User: The target is a zinc finger protein from Actinomycetes.

Target sequence: MGSQRSLLKSLTAGVAGKKHYCKGNKRHVLLKGDRILVIKIERDSFHYCLDCGLKFIATARKDLAALETDLLATP

Starting antibody Fv, with heavy (HC) and light (LC) chains each numbered sequentially: VH: EVQLVESGGGLVQPGGSLRLSCATSGFTFSEYSMSWVRQPPGKALEWLGFIGKKRYGDTTEYSASVKGRFSISRDNSQSILYLQMNTLRAEDSATYYCARDNPGGYDNDYWGQGTSVTVSS VL: DIVMTQSPSSLAVSAGEKVTMSCKSSQSLDEYGLGPLNIAWYQQKPGQSPKLLIYWADDRASGVPDRFTGSGSGTDFTLTINGVQAEDLAVYYCKQDDLLDTFGGGTKLELK

Backbone model:
Amino acid sequence: MGSQRSLLKSLTAGVAGKKHYCKGNKRHVLLKGDRILVIKIERDSFHYCLDCGLKFIATARKDLAALETDLLATP
Amino acid sequence: EVQLVESGGGLVQPGGSLRLSCATSGFTFSEYSMSWVRQPPGKALEWLGFIGKKRYGDTTEYSASVKGRFSISRDNSQSILYLQMNTLRAEDSATYYCARDNPGGYDNDYWGQGTSVTVSS
Amino acid sequence: DIVMTQSPSSLAVSAGEKVTMSCKSSQSLDEYGLGPLNIAWYQQKPGQSPKLLIYWADDRASGVPDRFTGSGSGTDFTLTINGVQAEDLAVYYCKQDDLLDTFGGGTKLELK
């Protein structure tokens, strides 16, 4: 219940409301009811299919681990 | 065990037609996008096109080099992928591979052994 | 169409050496800087079908040894083999795979 800012405020899990396309790969069709990752940047909203969304999350985890390691390193 | 087996290659005259088949087993064929790739002797791999999985409506896209001449189709009940090649030219001579698109990625994770096509007078 | 340019076209190294090879795309593969990089690397040994090594720029396919690593962003991508072995004699291809896939011209690896 705190007011602490989260690194993940622009990311949500969602459900596709209509047919459209994954931002991660133009071959990937999003059909109504499909699980999606939603990324909001300014006024834009980007939708990713489950597979692309999970890859994006996996990359973010790896990058955060590397950042934490770098932050803890002594100069 | 995932298996892809191409067949139907051979010798054909310029301007002719040929249909290649790719028999698949060991996976639920209709749930996978599939690609055709060719390789002229001693040359680089060339992607030709794909056909989308059943839930996408079996959509197709083709490289500029074959668009309008080649046609990809699939028989989901028999688990067979097809490549119809029309208006064949000498530069279409190659080994033709079918390949499965990785469901978790955007790549070709299993390949057949290829079938040879020679276009010559 | 996106053109993929590989370099060098061939190279020869001794077993145990570190090898890097380059793949450059004519357009950025991370438009907006968001999401997965749609590039893969394939190995083709003489007389064999291609084999997937790396997808999404840096994920190793199942059964691929740790000595193979992929990296890069934007238009510049690299395959690295850390400690080349005799069985790595092959041609290596990159491929971008967004809507219309394109392969690079290949890099032939030879062992001295």

Expert: Every structure and effect here is a computed prediction, with no experimental confirmation.

User: Estimate whether HC Ser33Asp, HC Lys53Pro and LC Tyr32Asn together improve, impair or maintain binding.

Expert: They likely impair it severely. In the starting design, our template, LC Tyr32 rests against target Lys23, while neither HC position makes steady contact. The mutant has no reliable modelled placement, so the contacts cannot identify the cause.

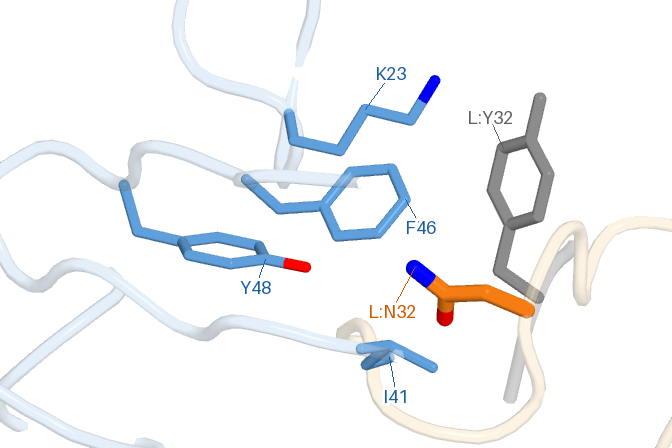
LC Tyr32Asn near target Lys23, Ile41, Phe46 and Tyr48, with the old side chain gray, the new one orange and target residues blue. These views use one predicted model apiece and draw its polar contacts as dashes; the description keeps to bonds found in a majority of the models.

User: If the template acquires HC Asp101Tyr, HC Gly104Asp and LC Leu99Gly, which way would binding move?

Expert: Far downward, most likely, with no dependable docking. The changes remove HC Asp101's salt bridge to target Arg27 and LC Leu99's packing against target Lys26 and Arg27. They also put a negative charge beside target Asp51. Any of these could contribute.

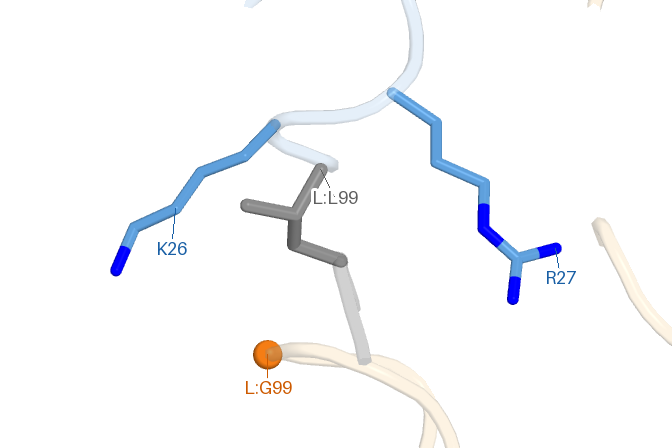
LC Leu99Gly overlaid on the template's pose, with target Lys26 and Arg27.

User: Is binding lost with LC Leu34Val, Asn38Tyr and Asp101Gly?

Expert: Yes, predicted binding declines. LC Tyr38 leans on target Gly24 without the hydrogen bond that Asn38 makes to its backbone. LC Gly101 gives up a salt bridge to target Arg27, although LC Asp97 picks one up. LC Val34, like the leucine, only grazes the target. The lost polar contacts may be the cost.

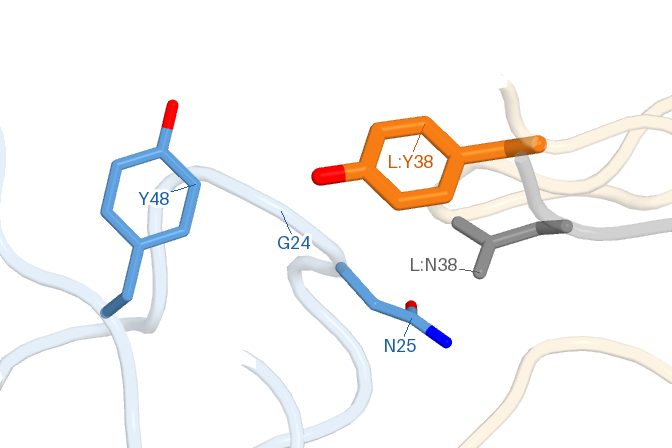
LC Asn38Tyr with target Gly24, Asn25 and Tyr48.

User: Do HC Asp101Asn and Pro103Tyr improve, impair or maintain binding?

Expert: They likely impair it severely, leaving the placement uncertain. Asparagine keeps aspartate's shape but lacks the charge that pairs with target Arg27. Both mutants replacing HC Asp101 fare badly, suggesting that this charge matters, though a bulky tyrosine near target Asp51 could also hurt.

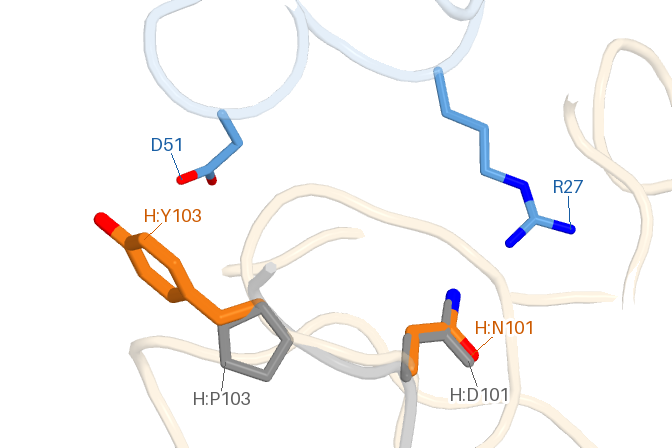
HC Pro103Tyr and Asp101Asn overlaid on the template's pose, with target Arg27 and Asp51.

User: Suppose the template takes HC Ser33Asp, HC Tyr56His and LC Tyr32Asn. Where does binding go?

Expert: Upward, most likely, and this becomes the template. HC Asp33 brings a negative charge to the edge of target Arg27, and HC His56 preserves the contact with target Val29. LC Asn32 lets go of target Lys23, while nearby LC Leu34 gains a backbone hydrogen bond to target Tyr48. The first mutant shares two of these changes, which casts suspicion on its HC Lys53Pro.

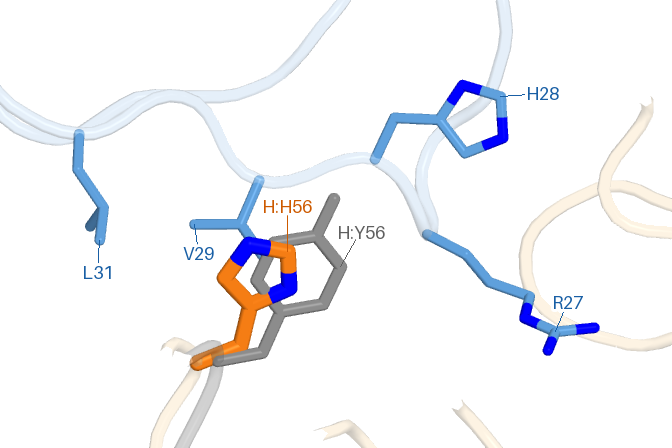
HC Tyr56His with target Arg27, His28, Val29 and Leu31.

User: Is binding lost with HC Gly104Arg, HC Tyr106Thr and LC Leu34Glu?

Expert: No, it is predicted to hold, so the template stays. HC Arg104 lies against target Asp51 without a salt bridge, and position 106 shifts from target His28 to Arg27. LC Glu34 keeps the backbone bond to target Tyr48 but trades target Ile41 and Phe46 for Phe56. Gains and losses may cancel.

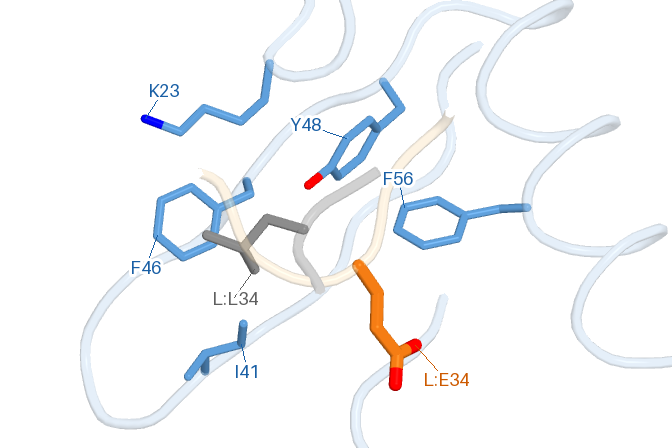
LC Leu34Glu with target Lys23, Ile41, Phe46, Tyr48 and Phe56.

User: Estimate the effect of HC Gly104Tyr, LC Asp58Trp and LC Leu99Gln.

Expert: They likely impair binding severely, and no trustworthy pose emerges. LC Asp58 loses the charge that pairs with target Lys55, and LC Leu99, which rests on target Lys26, turns polar. Two large rings also need room, so the blame cannot be narrowed.

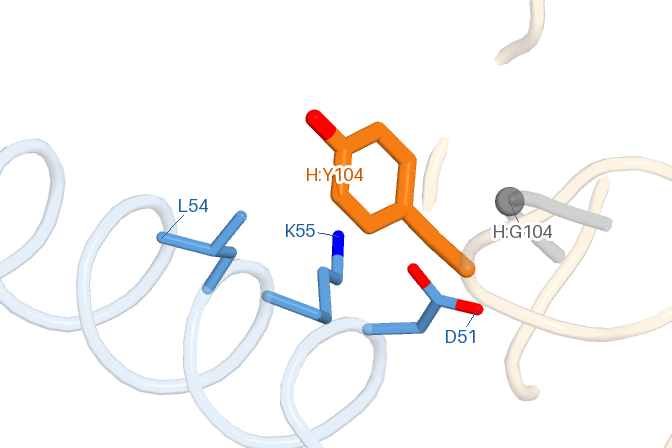
HC Gly104Tyr with target Asp51, Leu54 and Lys55.

User: Which direction would binding take with HC Phe50Leu, Gly104Ile and Tyr106Ala?

Expert: Downward, most likely. HC Leu50 still meets target Arg27, but has no aromatic face to offer the arginine's flat, charged tip. HC Ala106 only brushes target His28, where tyrosine fits snugly. HC Ile104's closer contact with target Asp51, a greasy group against a charge, apparently does not compensate.

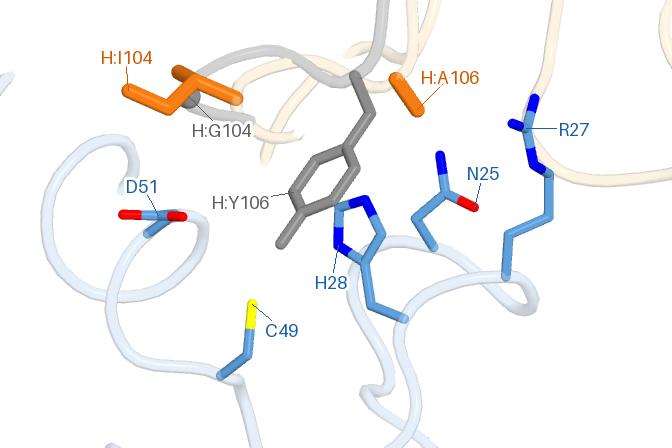
HC Tyr106Ala and Gly104Ile with target Asn25, Arg27, His28, Cys49 and Asp51.

User: Is binding lost with LC Pro36Ile and Asp98Ser?

Expert: No, it is preserved in the prediction, and the template is unchanged. LC Ile36 covers target Cys52 and Lys55 as proline does. LC Ser98 gives up a salt bridge and hydrogen bond to target Lys26, so these seem dispensable, or are offset as LC Asn32 settles against target Gly24 and Tyr48.

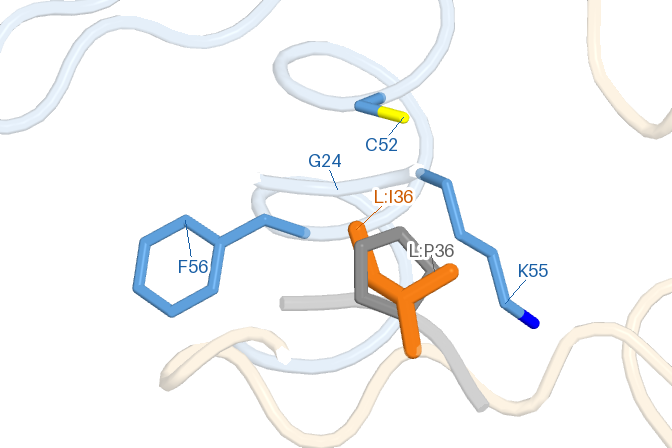
LC Pro36Ile with target Gly24, Cys52, Lys55 and Phe56.

User: Would LC Leu34Ile and Gly35Asp improve, impair or maintain binding?

Expert: They likely maintain it. LC Asp35 adds a salt bridge to target Lys23 and a hydrogen bond to target Tyr48. However, LC Ile34 loses its own backbone bond to that tyrosine and moves from target Ile41 and Phe46 to Ile39 and Phe56. It looks like an even exchange, and neither change is kept.

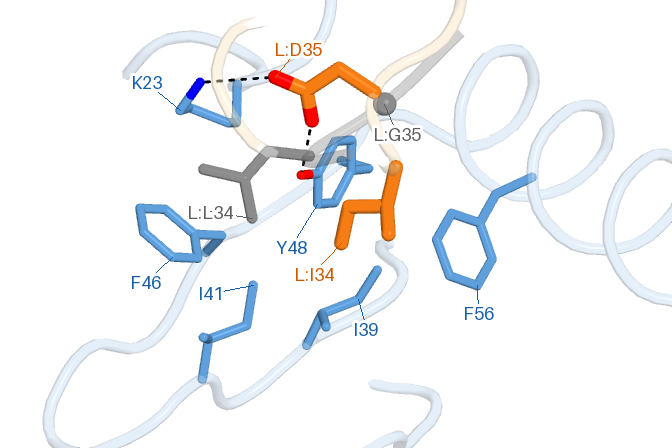
LC Leu34Ile and Gly35Asp with target Lys23, Ile39, Ile41, Phe46, Tyr48 and Phe56.

User: If the template acquires HC Arg55Lys and Pro103Ile, where would binding move?

Expert: Probably nowhere, and the template stands. HC Lys55 keeps the contact with target Leu31 but drops the salt bridge to target Asp34, suggesting that the bridge adds little. HC Ile103, like proline, only skims target Asp51.

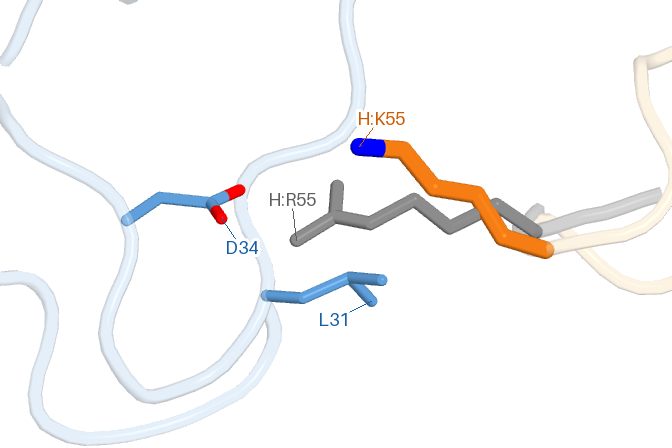
HC Arg55Lys with target Leu31 and Asp34.

User: Is binding lost with HC Gly52Phe, HC Tyr106Ser and LC Pro36Ile?

Expert: No, a gain is predicted, and all three enter the template. HC Phe52 lays a ring against target Arg27 and Val29, where glycine makes no steady contact. HC Ser106 nestles against target Arg27 and hydrogen-bonds to His28. LC Ile36 stays on target Cys52. The HC changes plausibly help by enclosing the arginine's loop, though neither is isolated.

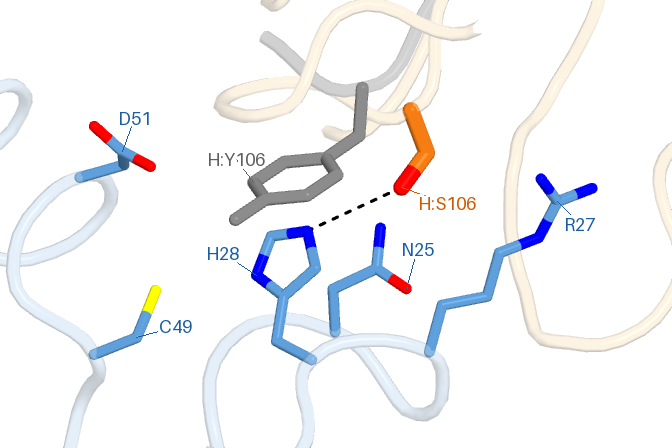
HC Tyr106Ser with target Asn25, Arg27, His28, Cys49 and Asp51.

User: Estimate whether LC Gly33Glu and Asp98Ser improve, impair or maintain binding.

Expert: They likely improve it, and both join the template. Glycine hardly reaches target Tyr48, whereas LC Glu33 hydrogen-bonds to it, forms a salt bridge with target Lys23 and lies along target Ile39, Ile41 and Phe46. Its carbon stem and charged tip suit this mixed surface. LC Ser98 loses contact with target Lys26 and belongs to an earlier neutral mutant, so glutamate is the likelier source of the gain.

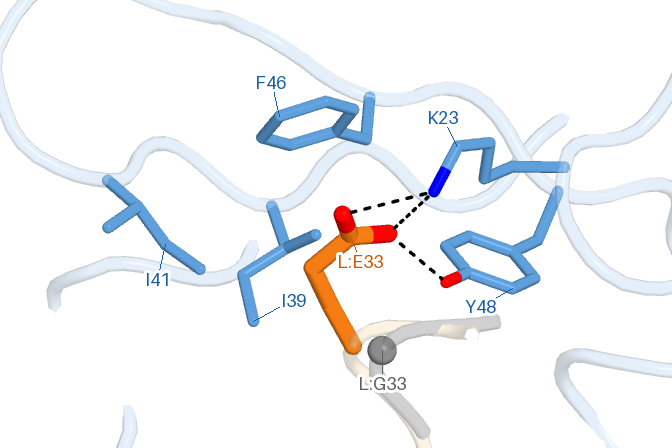
LC Gly33Glu with target Lys23, Ile39, Ile41, Phe46 and Tyr48.

User: Which way would binding go with HC Lys53Pro, HC Pro103Leu and LC Asp97Ser?

Expert: Downward, most likely. LC Ser97 keeps the backbone hydrogen bond to target Asn25, and HC Leu103 remains peripheral. HC Pro53 makes no steady contact, but could distort its loop. Elsewhere, HC Gly104 loses its backbone bond to target His28, hinting at an indirect effect.

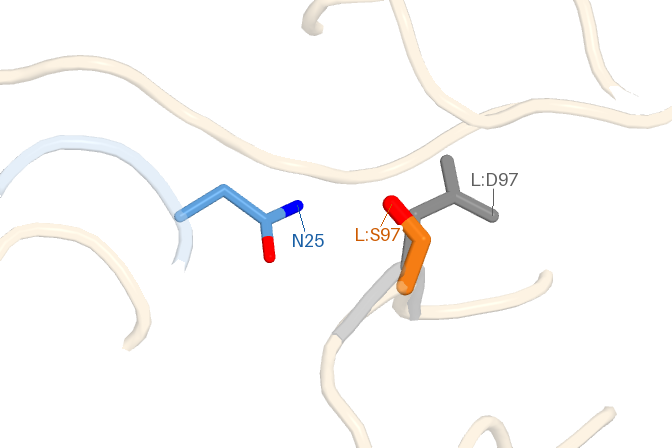
LC Asp97Ser with target Asn25.

User: Is binding lost with HC Pro103Leu, LC Asp30Glu and LC Asp97Ser?

Expert: No, it is expected to hold, leaving the template as it is. LC position 30 stays clear of the target, and LC Ser97 again bonds to target Asn25 through the backbone. Since two changes are shared with the previous mutant, HC Lys53Pro is the probable liability there.

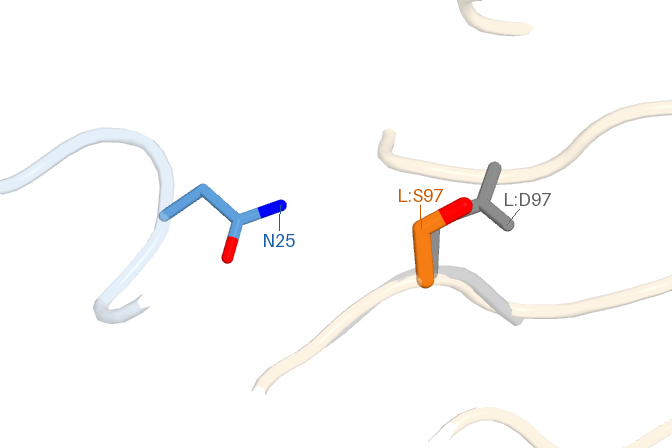
LC Asp97Ser beside target Asn25.

User: Do HC Asp33Glu, HC Phe50Gln and LC Ile36Val improve, impair or maintain binding?

Expert: They likely impair it severely, with no convincing placement. In the template, HC Asp33 now forms a salt bridge with target Arg27, which HC Phe50 also flanks. Lengthening the acid while removing the ring may disrupt that site. The shorter LC Val36 could also cover target Cys52 and Lys55 less well.

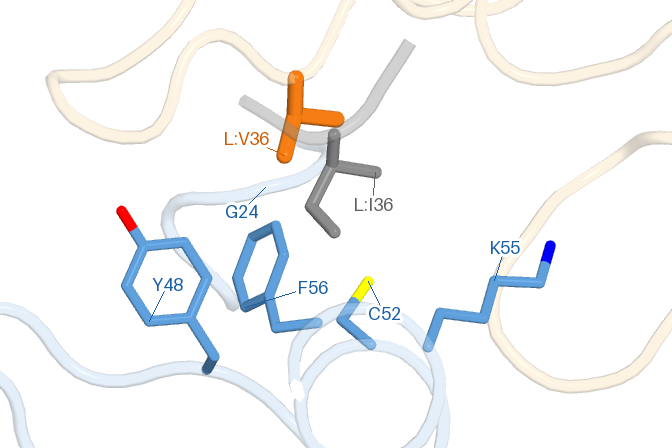
LC Ile36Val with target Gly24, Tyr48, Cys52, Lys55 and Phe56.

User: Suppose the template takes HC Asp33Phe, LC Asn32Gly and LC Asn38Phe. Where does binding go?

Expert: Far downward, most likely. HC Phe33 touches target Arg27 but cannot form the salt bridge. LC Gly32 sheds the contacts with target Lys23 and Gly24, and LC Glu33 loses its bridge to that lysine. LC Phe38 cannot hydrogen-bond to target Gly24. The added rings apparently fail to replace these polar interactions.

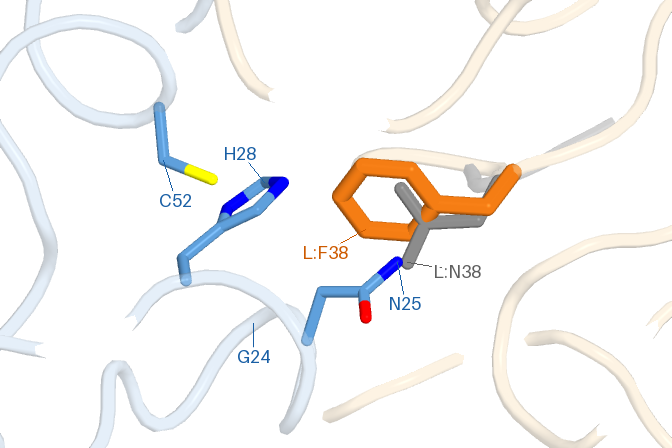
LC Asn38Phe with target Gly24, Asn25, His28 and Cys52.

User: Is binding lost with HC Phe52Tyr, HC Pro103Asn and LC Ser98Trp?

Expert: No, predicted binding is preserved, and the template stays. HC Tyr52 keeps the ring's contacts and adds a hydrogen bond to the backbone of target Arg27. LC Trp98 spreads over target Gly24, Asn25 and Lys26, while HC Asn103 stays marginal. The contacts do not explain why these additions bring no gain.

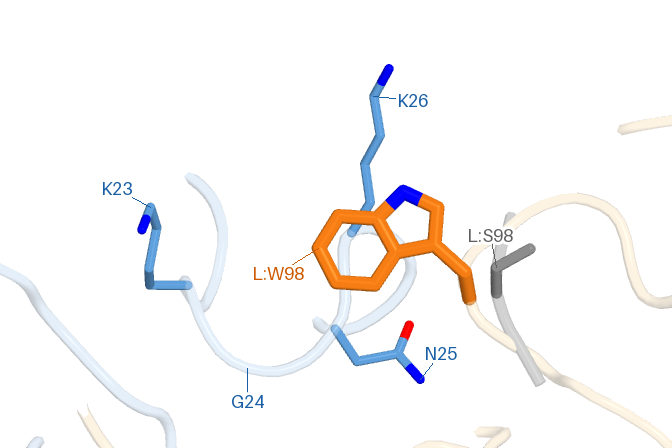
LC Ser98Trp with target Lys23, Gly24, Asn25 and Lys26.

User: Which design is best overall, and what does this target want?

Expert: The thirteenth mutant, predicted to bind far better than the start. It carries HC Ser33Asp, Gly52Phe, Tyr56His and Tyr106Ser, with LC Tyr32Asn, Gly33Glu, Pro36Ile and Asp98Ser.

Final sequence: VH: EVQLVESGGGLVQPGGSLRLSCATSGFTFSEYDMSWVRQPPGKALEWLGFIFKKRHGDTTEYSASVKGRFSISRDNSQSILYLQMNTLRAEDSATYYCARDNPGGSDNDYWGQGTSVTVSS VL: DIVMTQSPSSLAVSAGEKVTMSCKSSQSLDENELGILNIAWYQQKPGQSPKLLIYWADDRASGVPDRFTGSGSGTDFTLTINGVQAEDLAVYYCKQDSLLDTFGGGTKLELK

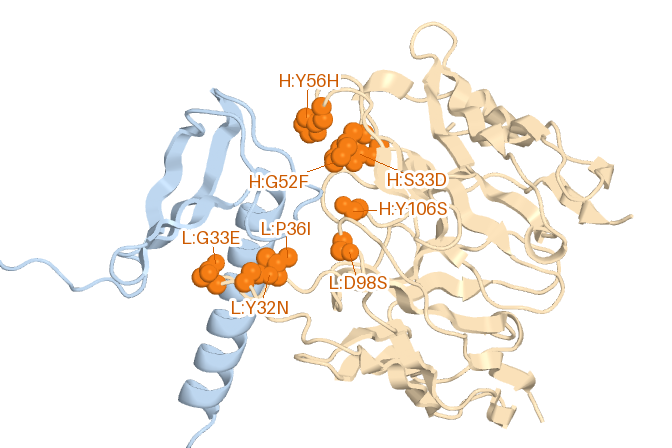
The final complex, with the target pale blue, the binder pale orange and side chains that differ from the start as orange spheres.

The predictions favor surrounding target Arg27 with aspartates at HC 33, HC 101 and LC 101, and aromatic rings at HC 50 and 52. A small polar residue at HC 106 fits alongside, while HC His56 covers target Val29 and Leu31.

They also favor glutamate at LC 33, reaching target Lys23 and Tyr48 across the hydrophobic strand residues, and asparagine at LC 38 for the backbone of target Gly24. The target helix around Lys55 is met by LC Ile36, Trp56, Asp58 and Asp59. HC 103 and LC 98 tolerate varied side chains.

Because the changes come in groups, individual effects remain inferences. On that basis, the predictions argue against removing the acids or HC Phe50 around target Arg27, putting an aromatic ring at LC 38, or placing proline at HC 53.